Researcher: The binder covers a largely hydrophobic surface of strands, loops and helices on a peroxiredoxin family protein from the Terrabacteria group.

The target sequence is MTVQNQATQLNTEDLLARIAELETRVEALEQAPAQDIEDRLAMVVFSGDLDKALAAFIIATGAAAMGLEVSMFFTFWGLSVVRKGRSFEGKNAIQKAFGALLPAGGDTLHLSKMDFFGAGAALMRKIMRENDVTSLDELVALAQDLGVRMVACEMSRELLGIRDDELLDGLELGGVATFIGDASRSKITLFI

The starting minibinder, 64 residues with two helices, is DDERRRIQQEFLLEFLIRHEEFQEYVQEKRAQGENPVGDEEFARLFQAMMDVYYAYQEWLEQNQ

A model of the two together, with the target as the first chain:
């Protein structure tokens, strides 16, 4: 029973303990009494799609204008939403880097499945795109003016090879644990 | 009812659990001076997180 390397055992036990602690905190969120909940909205932005990015910022700015504290956590594909000079045309650098995280042979299939629902909407996206890109830029600026807390996932930024200076000014860098702290006190939580 | 909102919350909570598991693994390997990209556990944890996201997207499309 003690054949495990103590350093390896401690690191593995540390990881499992952290996961168990997070699961307990998440379960407590499900059962938290209303009086521990603040006038806050927290959202995870995982999608890099333009229509979902617009929805995220419309909701965030609307909530902030109504007086809620708002937190947004951008991770993986969602980081493309908060890049300087971002583009929603074709496969962007983040989609390519994301595919490189998958095992060989699996990434091609996943990328195909990701794109197949978008093919039928490509014409509609083209029609809306010019106005929507301008609108997203305006909504992001408004969100920053309204004090929306925007957190970029440090782990996913590093994995995707995105430098700090490639992201919009005013973003915080943090991990998912930071976001869970905000979410645990929030009346509203969204997954984009 | 609130059933739709509850299901969305369950997907988010599951996603956050898988994201934290993946993040802790990556951080642990980097603290050991190792590159986690490409190993089997990295792929497994990353895929588990992605499976939750894809299941959520499928649920959204079926429940418009």
């Amino acid at each position: 029973m003690t054949v495990q390397n103590q350093a390896t055992q401690l690191n593995t036990e540390d990881l499992l303990a952290r996961i168990a602690e997070l699961e307990t905190r998440v379960e407590a969120l499900e059962q938290a009494p209303a009086q521990d909940i603040e006038d806050r909205l927290a959202m995870v932005v995982f999608s890099g799609d333009l229509d979902k990015a617009l929805a995220a910022f419309i909701i965030a700015t609307g909530a902030a204008a109504m007086g809620l504290e708002v937190s947004m956590f951008f991770t993986f594909w969602g980081l493309s939403v908060v890049r300087k000079g971002r583009s929603f045309e074709g496969k962007n650098a983040i989609q390519k880097a994301f595919g490189a995280l998958l095992p060989a042979g699996g990434d091609t299939l996943h990328l195909s499945k990701m794109d197949f629902f978008g093919a039928g909407a490509a014409l509609m996206r083209k029609i809306m795109r010019e106005n929507d890109v301008t609108s997203l830029d305006e909504l992001v600026a408004l969100a920053q003016d309204l004090g929306v807390r925007m957190v970029a996932c440090e782990m996913s930024r590093e994995l995707l090879g995105i430098r700090d200076d490639e992201l919009l000014d005013g973003l915080e860098l943090g991990g998912v644990a930071t976001f869970i702290g905000d979410a645990s006190r929030s009346k509203i939580t969204l997954f984009i | 009812d609130d059933e739709r909102r509850r299901i969305q919350q369950e997907f988010l909570l599951e996603f956050l659990i898988r994201h934290e598991e993946f993040q802790e693994y990556v951080q642990e390997k980097r603290a050991q001076g190792e590159n986690p990209v490409g190993d089997e556990e990295f792929a497994r944890l990353f895929q588990a997180m992605m499976d939750v996201y894809y299941a959520y997207q499928e649920w959204l499309e079926q429940n418009q």

Modeller: All structures and binding effects here come from computation, not from laboratory measurement.

Researcher: What do the binder substitutions L16K and F46L do? Leu16 rests on target Phe179, and Phe46 on target Phe76 and Phe98.

Modeller: Predicted affinity decreases sharply, so the start remains the current lead. The variant cannot be placed reliably. Burying a charge or losing an aromatic ring could each be responsible.

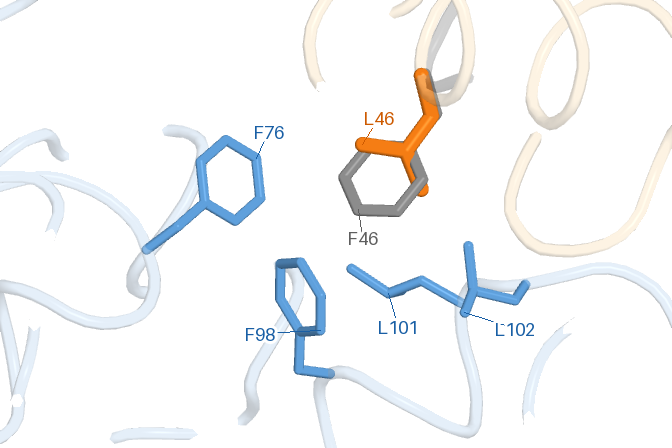
F46L is shown on the earlier pose, old side chain gray and new orange, with target Phe76, Phe98, Leu101 and Leu102 in blue. Dashes in these pictures mark polar contacts in a single prediction; the description keeps to bonds found in a majority of the models.

Researcher: And F42Y, A43M and Y54I? Phe42 touches target Leu101 and Leu159, Ala43 target Pro103, and Tyr54 target Met114.

Modeller: The variant is predicted to bind worse and is dropped. Its placement is uncertain, and no single substitution can be blamed.

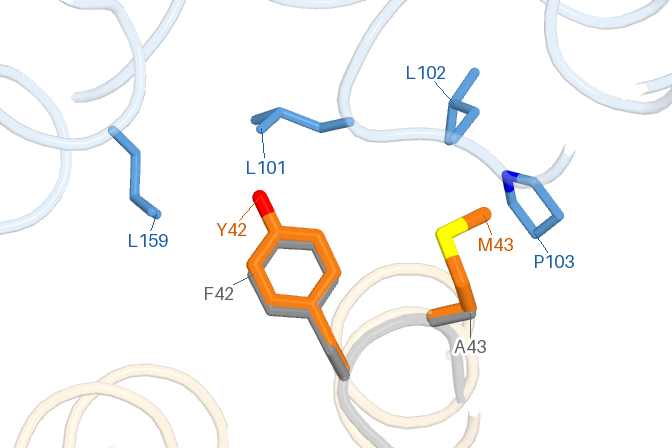
F42Y and A43M are overlaid on the earlier pose near target Leu101, Leu102, Pro103 and Leu159.

Researcher: What about L12V, where leucine lies against target Val44 and Phe191?

Modeller: Predicted binding is about the same, and leucine stays. In a shifted pose, valine meets target Thr189 and Phe191, while binder Phe15 picks up target Val44, perhaps compensating.

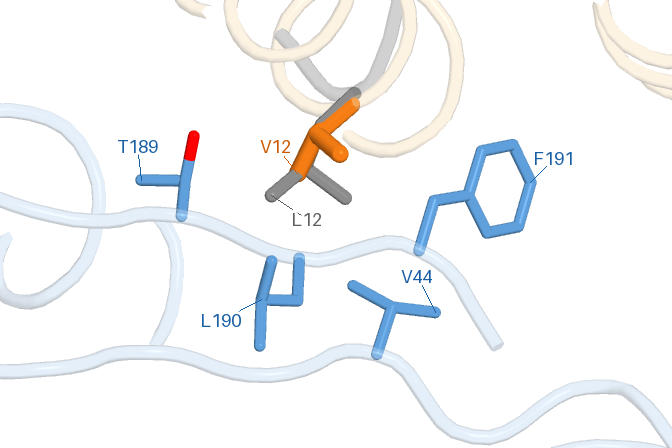
L12V appears with target Val44, Thr189, Leu190 and Phe191.

Researcher: V26L enlarges a side chain touching target Met155 and Leu159. Does that matter?

Modeller: The predicted effect is neutral, so it is not kept. Leucine has the same partners, which suggests room for either residue.

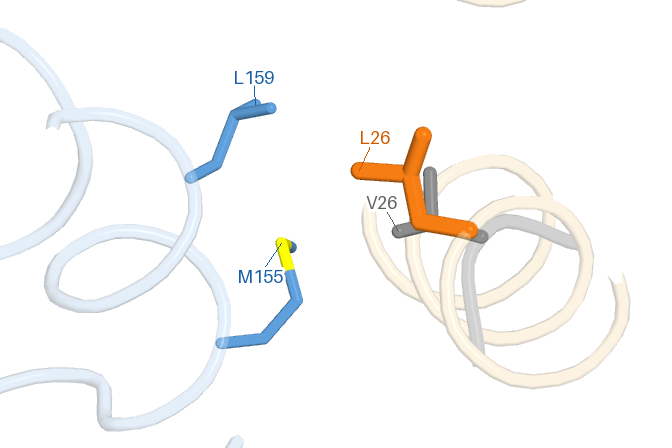
V26L sits beside target Met155 and Leu159.

Researcher: How about L16F alone, at the contact with target Phe179?

Modeller: It is computed to be unfavorable, and leucine remains. No dependable pose emerges, but with the earlier lysine result, this hints at a site needing a hydrophobic side chain of limited bulk.

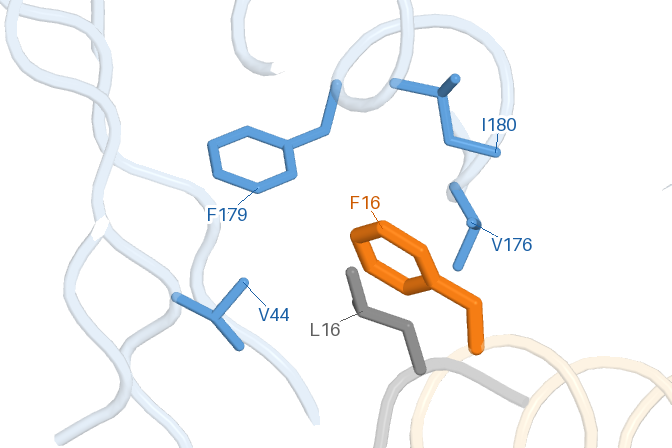
L16F is drawn among target Val44, Val176, Phe179 and Ile180.

Researcher: The next step combines L12A, E28A and L60V. Leu12 contacts target Val44 and Phe191, Glu28 grazes target Asn11, and Leu60 has no regular partner.

Modeller: Predicted affinity hardly moves, and none is retained. Alanine keeps target Phe191, while the other two make no lasting contact. The pose shifts and binder Phe15 and Leu16 cover target Val44, possibly filling in.

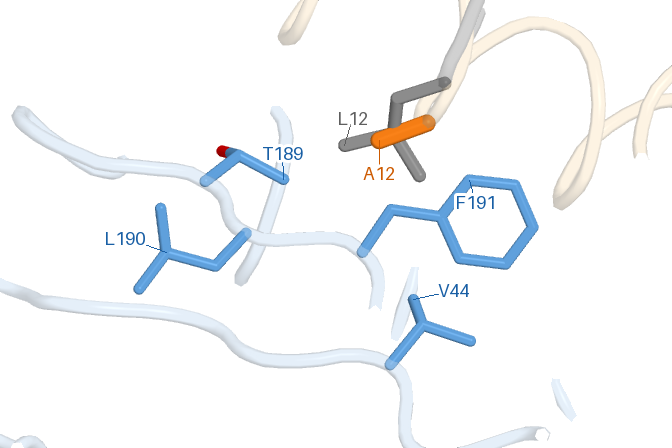
L12A is shown with target Val44, Thr189, Leu190 and Phe191.

Researcher: What of E21Q with F22Y? Glu21 leans on target Ile19, and Phe22 on target Phe76, Met155 and Leu159.

Modeller: Predicted binding is much weaker, so both are discarded. The geometry is uncertain. A hydroxyl may suit that nonpolar patch poorly, though E21Q could also contribute.

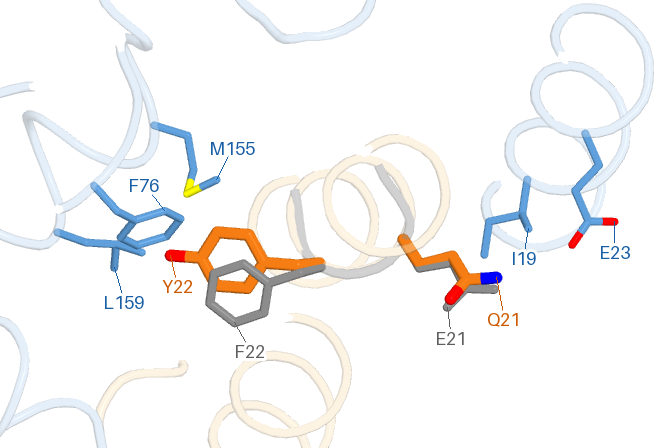
F22Y and E21Q are overlaid on the earlier pose with target Ile19, Glu23, Phe76, Met155 and Leu159.

Researcher: And Q9K, where glutamine hydrogen bonds to target Thr189?

Modeller: Predicted affinity increases, making this the current lead. Lysine touches target Ser184 and Thr189 and hydrogen bonds to the backbone of target Ser184 and Ser186. The pose shifts, bringing binder Leu13 to target Ala183, and binder Phe15 and Leu16 to target Val44. The bonds, the reseating or both may account for the gain.

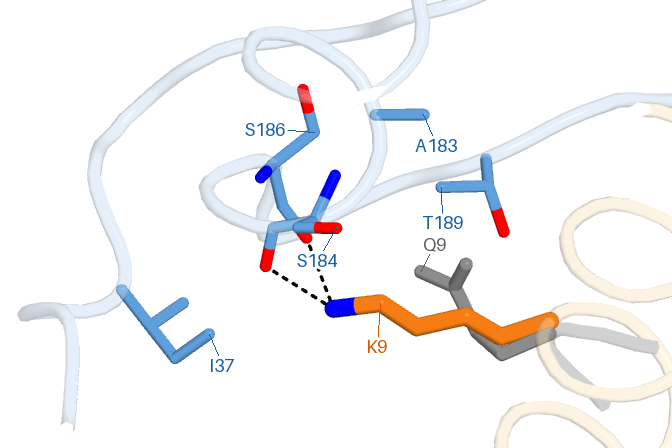
Q9K appears with target Ala183, Ser184, Ser186 and Thr189.

Researcher: With Lys9 in place, what does Q8D do? Gln8 only brushes target Thr189.

Modeller: Predicted binding is essentially unchanged, and the current lead stands. Aspartate finds no stable partner, consistent with a peripheral position.

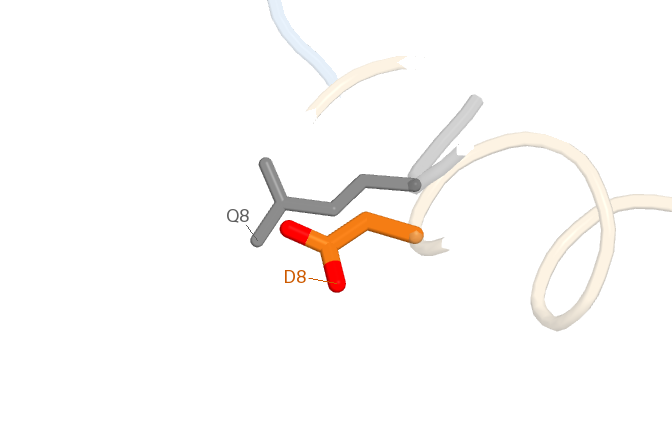
Q8D is shown with no target residue near enough to draw.

Researcher: What about Q23K, where glutamine rests against target Met155?

Modeller: The predicted effect is negative, so it is rejected. Lysine still reaches that methionine, but the pose moves. Binder Leu13 leaves target Ala183, and binder Tyr54 loses a hydrogen bond to the backbone of target His110, which may explain the cost.

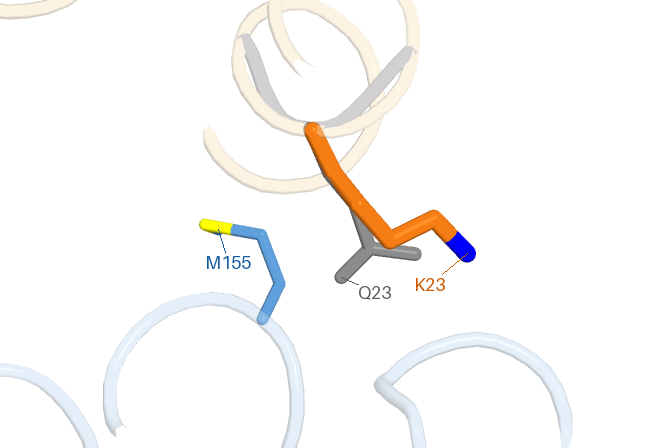
Q23K lies next to target Met155.

Researcher: Now take K9N, E14D and R30Y. Lys9 has its backbone bonds, Glu14 touches target Leu22 and forms a salt bridge with target Arg25, and Arg30 pairs with target Glu158.

Modeller: Predicted affinity stays about level, and the set is not adopted. All three lose most or all contact. In the shifted pose, binder Phe46 gains target Leu101 and binder Tyr56 bonds to the backbone of target Phe191. Either these compensate or the lost polar links are dispensable.

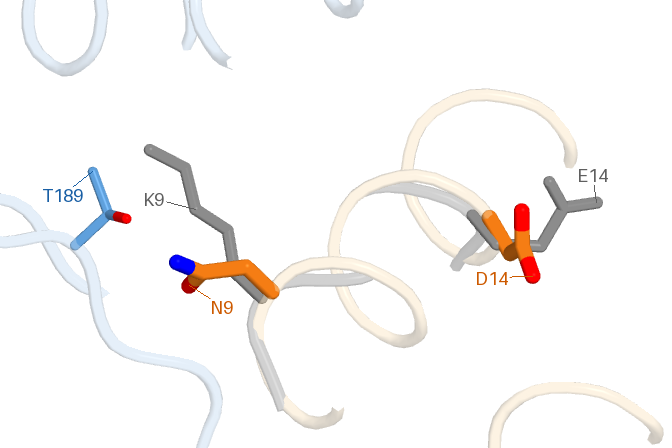
K9N and E14D are drawn with target Thr189.

Researcher: And F42T, replacing the ring against target Leu101 and Leu159?

Modeller: Predicted binding is weaker, so phenylalanine stays. Threonine only skims target Leu101 and loses Leu159, probably being too short to span them. The earlier tyrosine variant suggests size alone may not suffice, although it carried other substitutions.

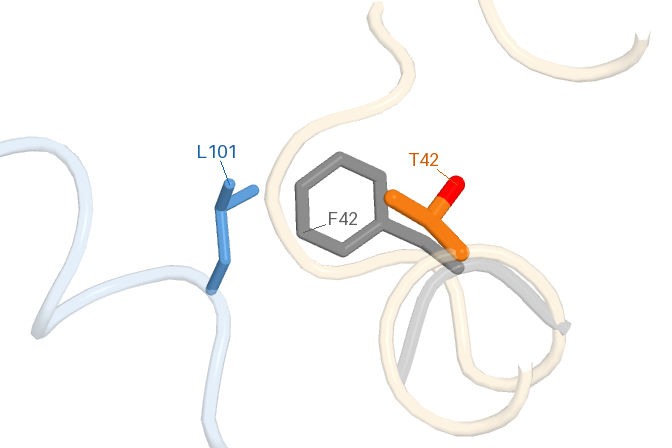
F42T is shown near target Leu101.

Researcher: What about R6K, where arginine has no consistent target contact?

Modeller: It is computed to be neutral and is left out. Lysine also lacks a steady partner and preserves the charge, so presumably little changes.

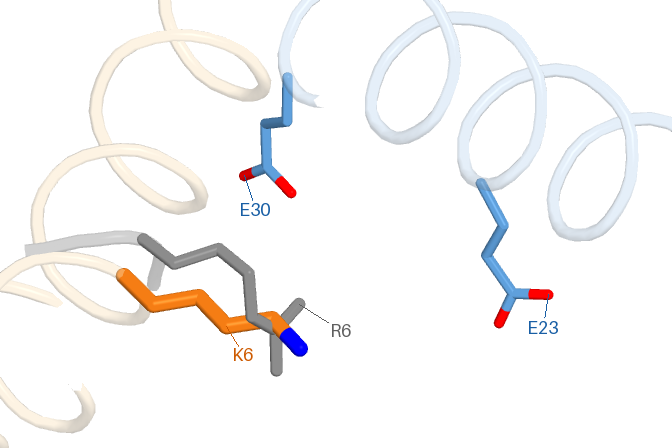
R6K appears with target Glu23 and Glu30.

Researcher: This step joins E10R, I17L and Q23D. Glu10 touches target Val26 and the similarly charged target Glu23, Ile17 meets target Leu29, and Gln23 target Met155.

Modeller: The variant is predicted to bind far better and becomes the current lead. Arg10 keeps target Val26 and forms a salt bridge with target Glu30. Leu17 spreads over target Arg25, Val26 and Leu29, while Asp23 stays on target Met155. As the pose shifts, binder Glu20 pairs with target Arg25. Trading repulsion for attraction plausibly helps, as may the broader packing, but their contributions cannot be separated.

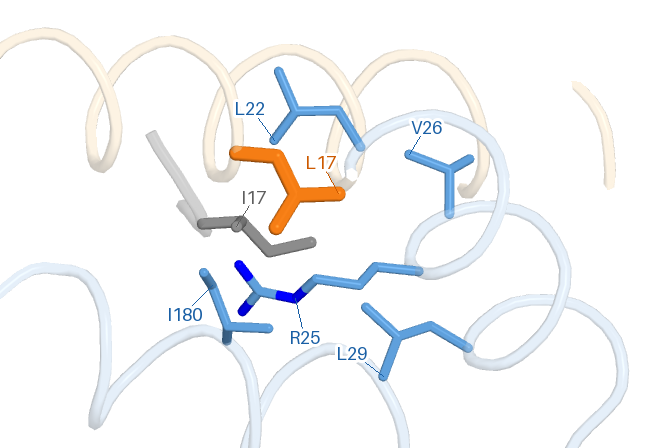
I17L is drawn among target Leu22, Arg25, Val26, Leu29 and Ile180.

Researcher: What happens with Q8D and M50Q together? Gln8 grazes target Thr189, and Met50 lies on target Phe46 and Trp77.

Modeller: The predicted effect is positive, and both enter the current lead. Asp8 remains marginal, while Gln50 keeps only target Phe46. Binder Tyr53 gains target Ile192, and binder Gln57 hydrogen bonds to target Lys52, so the second helix may settle better. Q8D alone is neutral in an earlier design, which points toward M50Q without proving it.

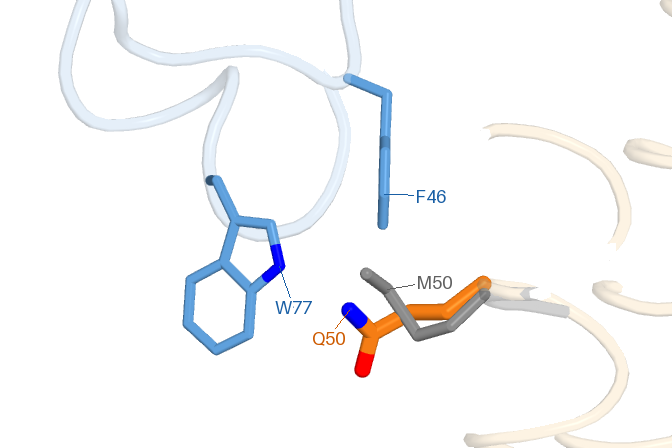
M50Q sits beside target Phe46 and Trp77.

Researcher: And L12H with Q27K? Leu12 contacts target Val44, Thr189 and Phe191, and Gln27 touches target Met155.

Modeller: Predicted affinity decreases, so neither is kept. Both retain their partners, and histidine adds hydrogen bonds to the backbone of target Ala42 and Leu190. The contacts do not explain the decline, though burying a polar ring might cost more than those bonds repay.

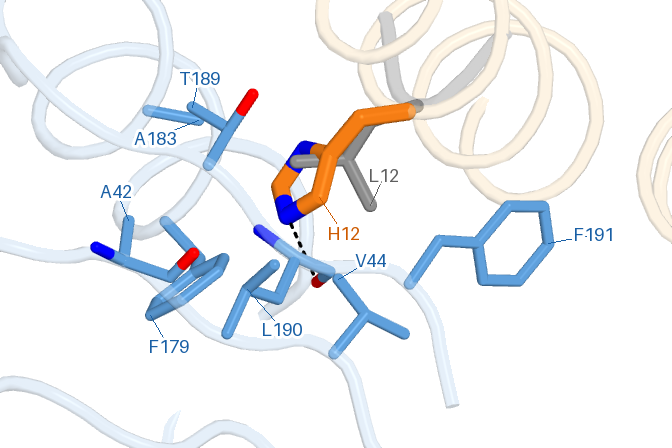
L12H appears with target Ala42, Val44, Thr189, Leu190 and Phe191.

Researcher: Which design comes out best overall?

Modeller: The one carrying Q8D, Q9K, E10R, I17L, Q23D and M50Q, whose predicted binding is far stronger than the start's, with a confidently modelled interface.

Its sequence is DDERRRIDKRFLLEFLLRHEEFDEYVQEKRAQGENPVGDEEFARLFQAMQDVYYAYQEWLEQNQ

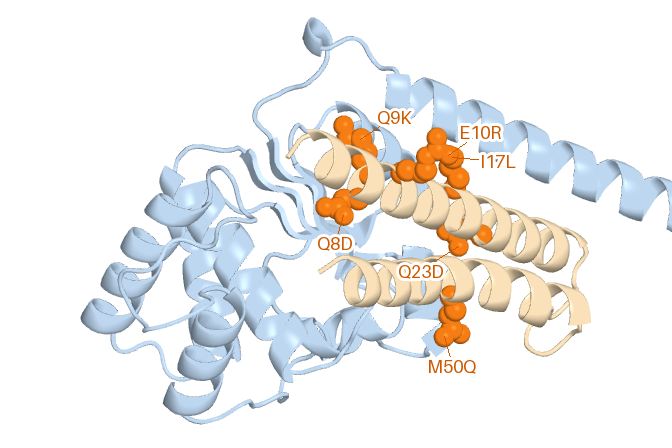
The final complex shows the target in pale blue and the binder in pale orange, with substituted side chains as orange spheres.

Researcher: What does this target want from a binder?

Modeller: The predictions favor a hydrophobic center. Binder Phe15 and Leu16 cover the area around target Val44, binder Phe22 and Phe46 meet target Phe76, and binder Phe42 reaches target Leu159. Position 12 tolerates smaller nonpolar residues.

Around that center they favor Lys9 near the target backbone, although it may be replaceable. Arg10 facing target Glu30, Leu17 against the target helix and Asp23 are favored as a group, and Gln50 with Asp8 as a pair.

They argue against phenylalanine at binder position 16, threonine at 42 and lysine at 23. Less directly, the combined substitutions warn against putting charged or polar groups into the nonpolar contacts at 12, 16 and 22, even where new hydrogen bonds form.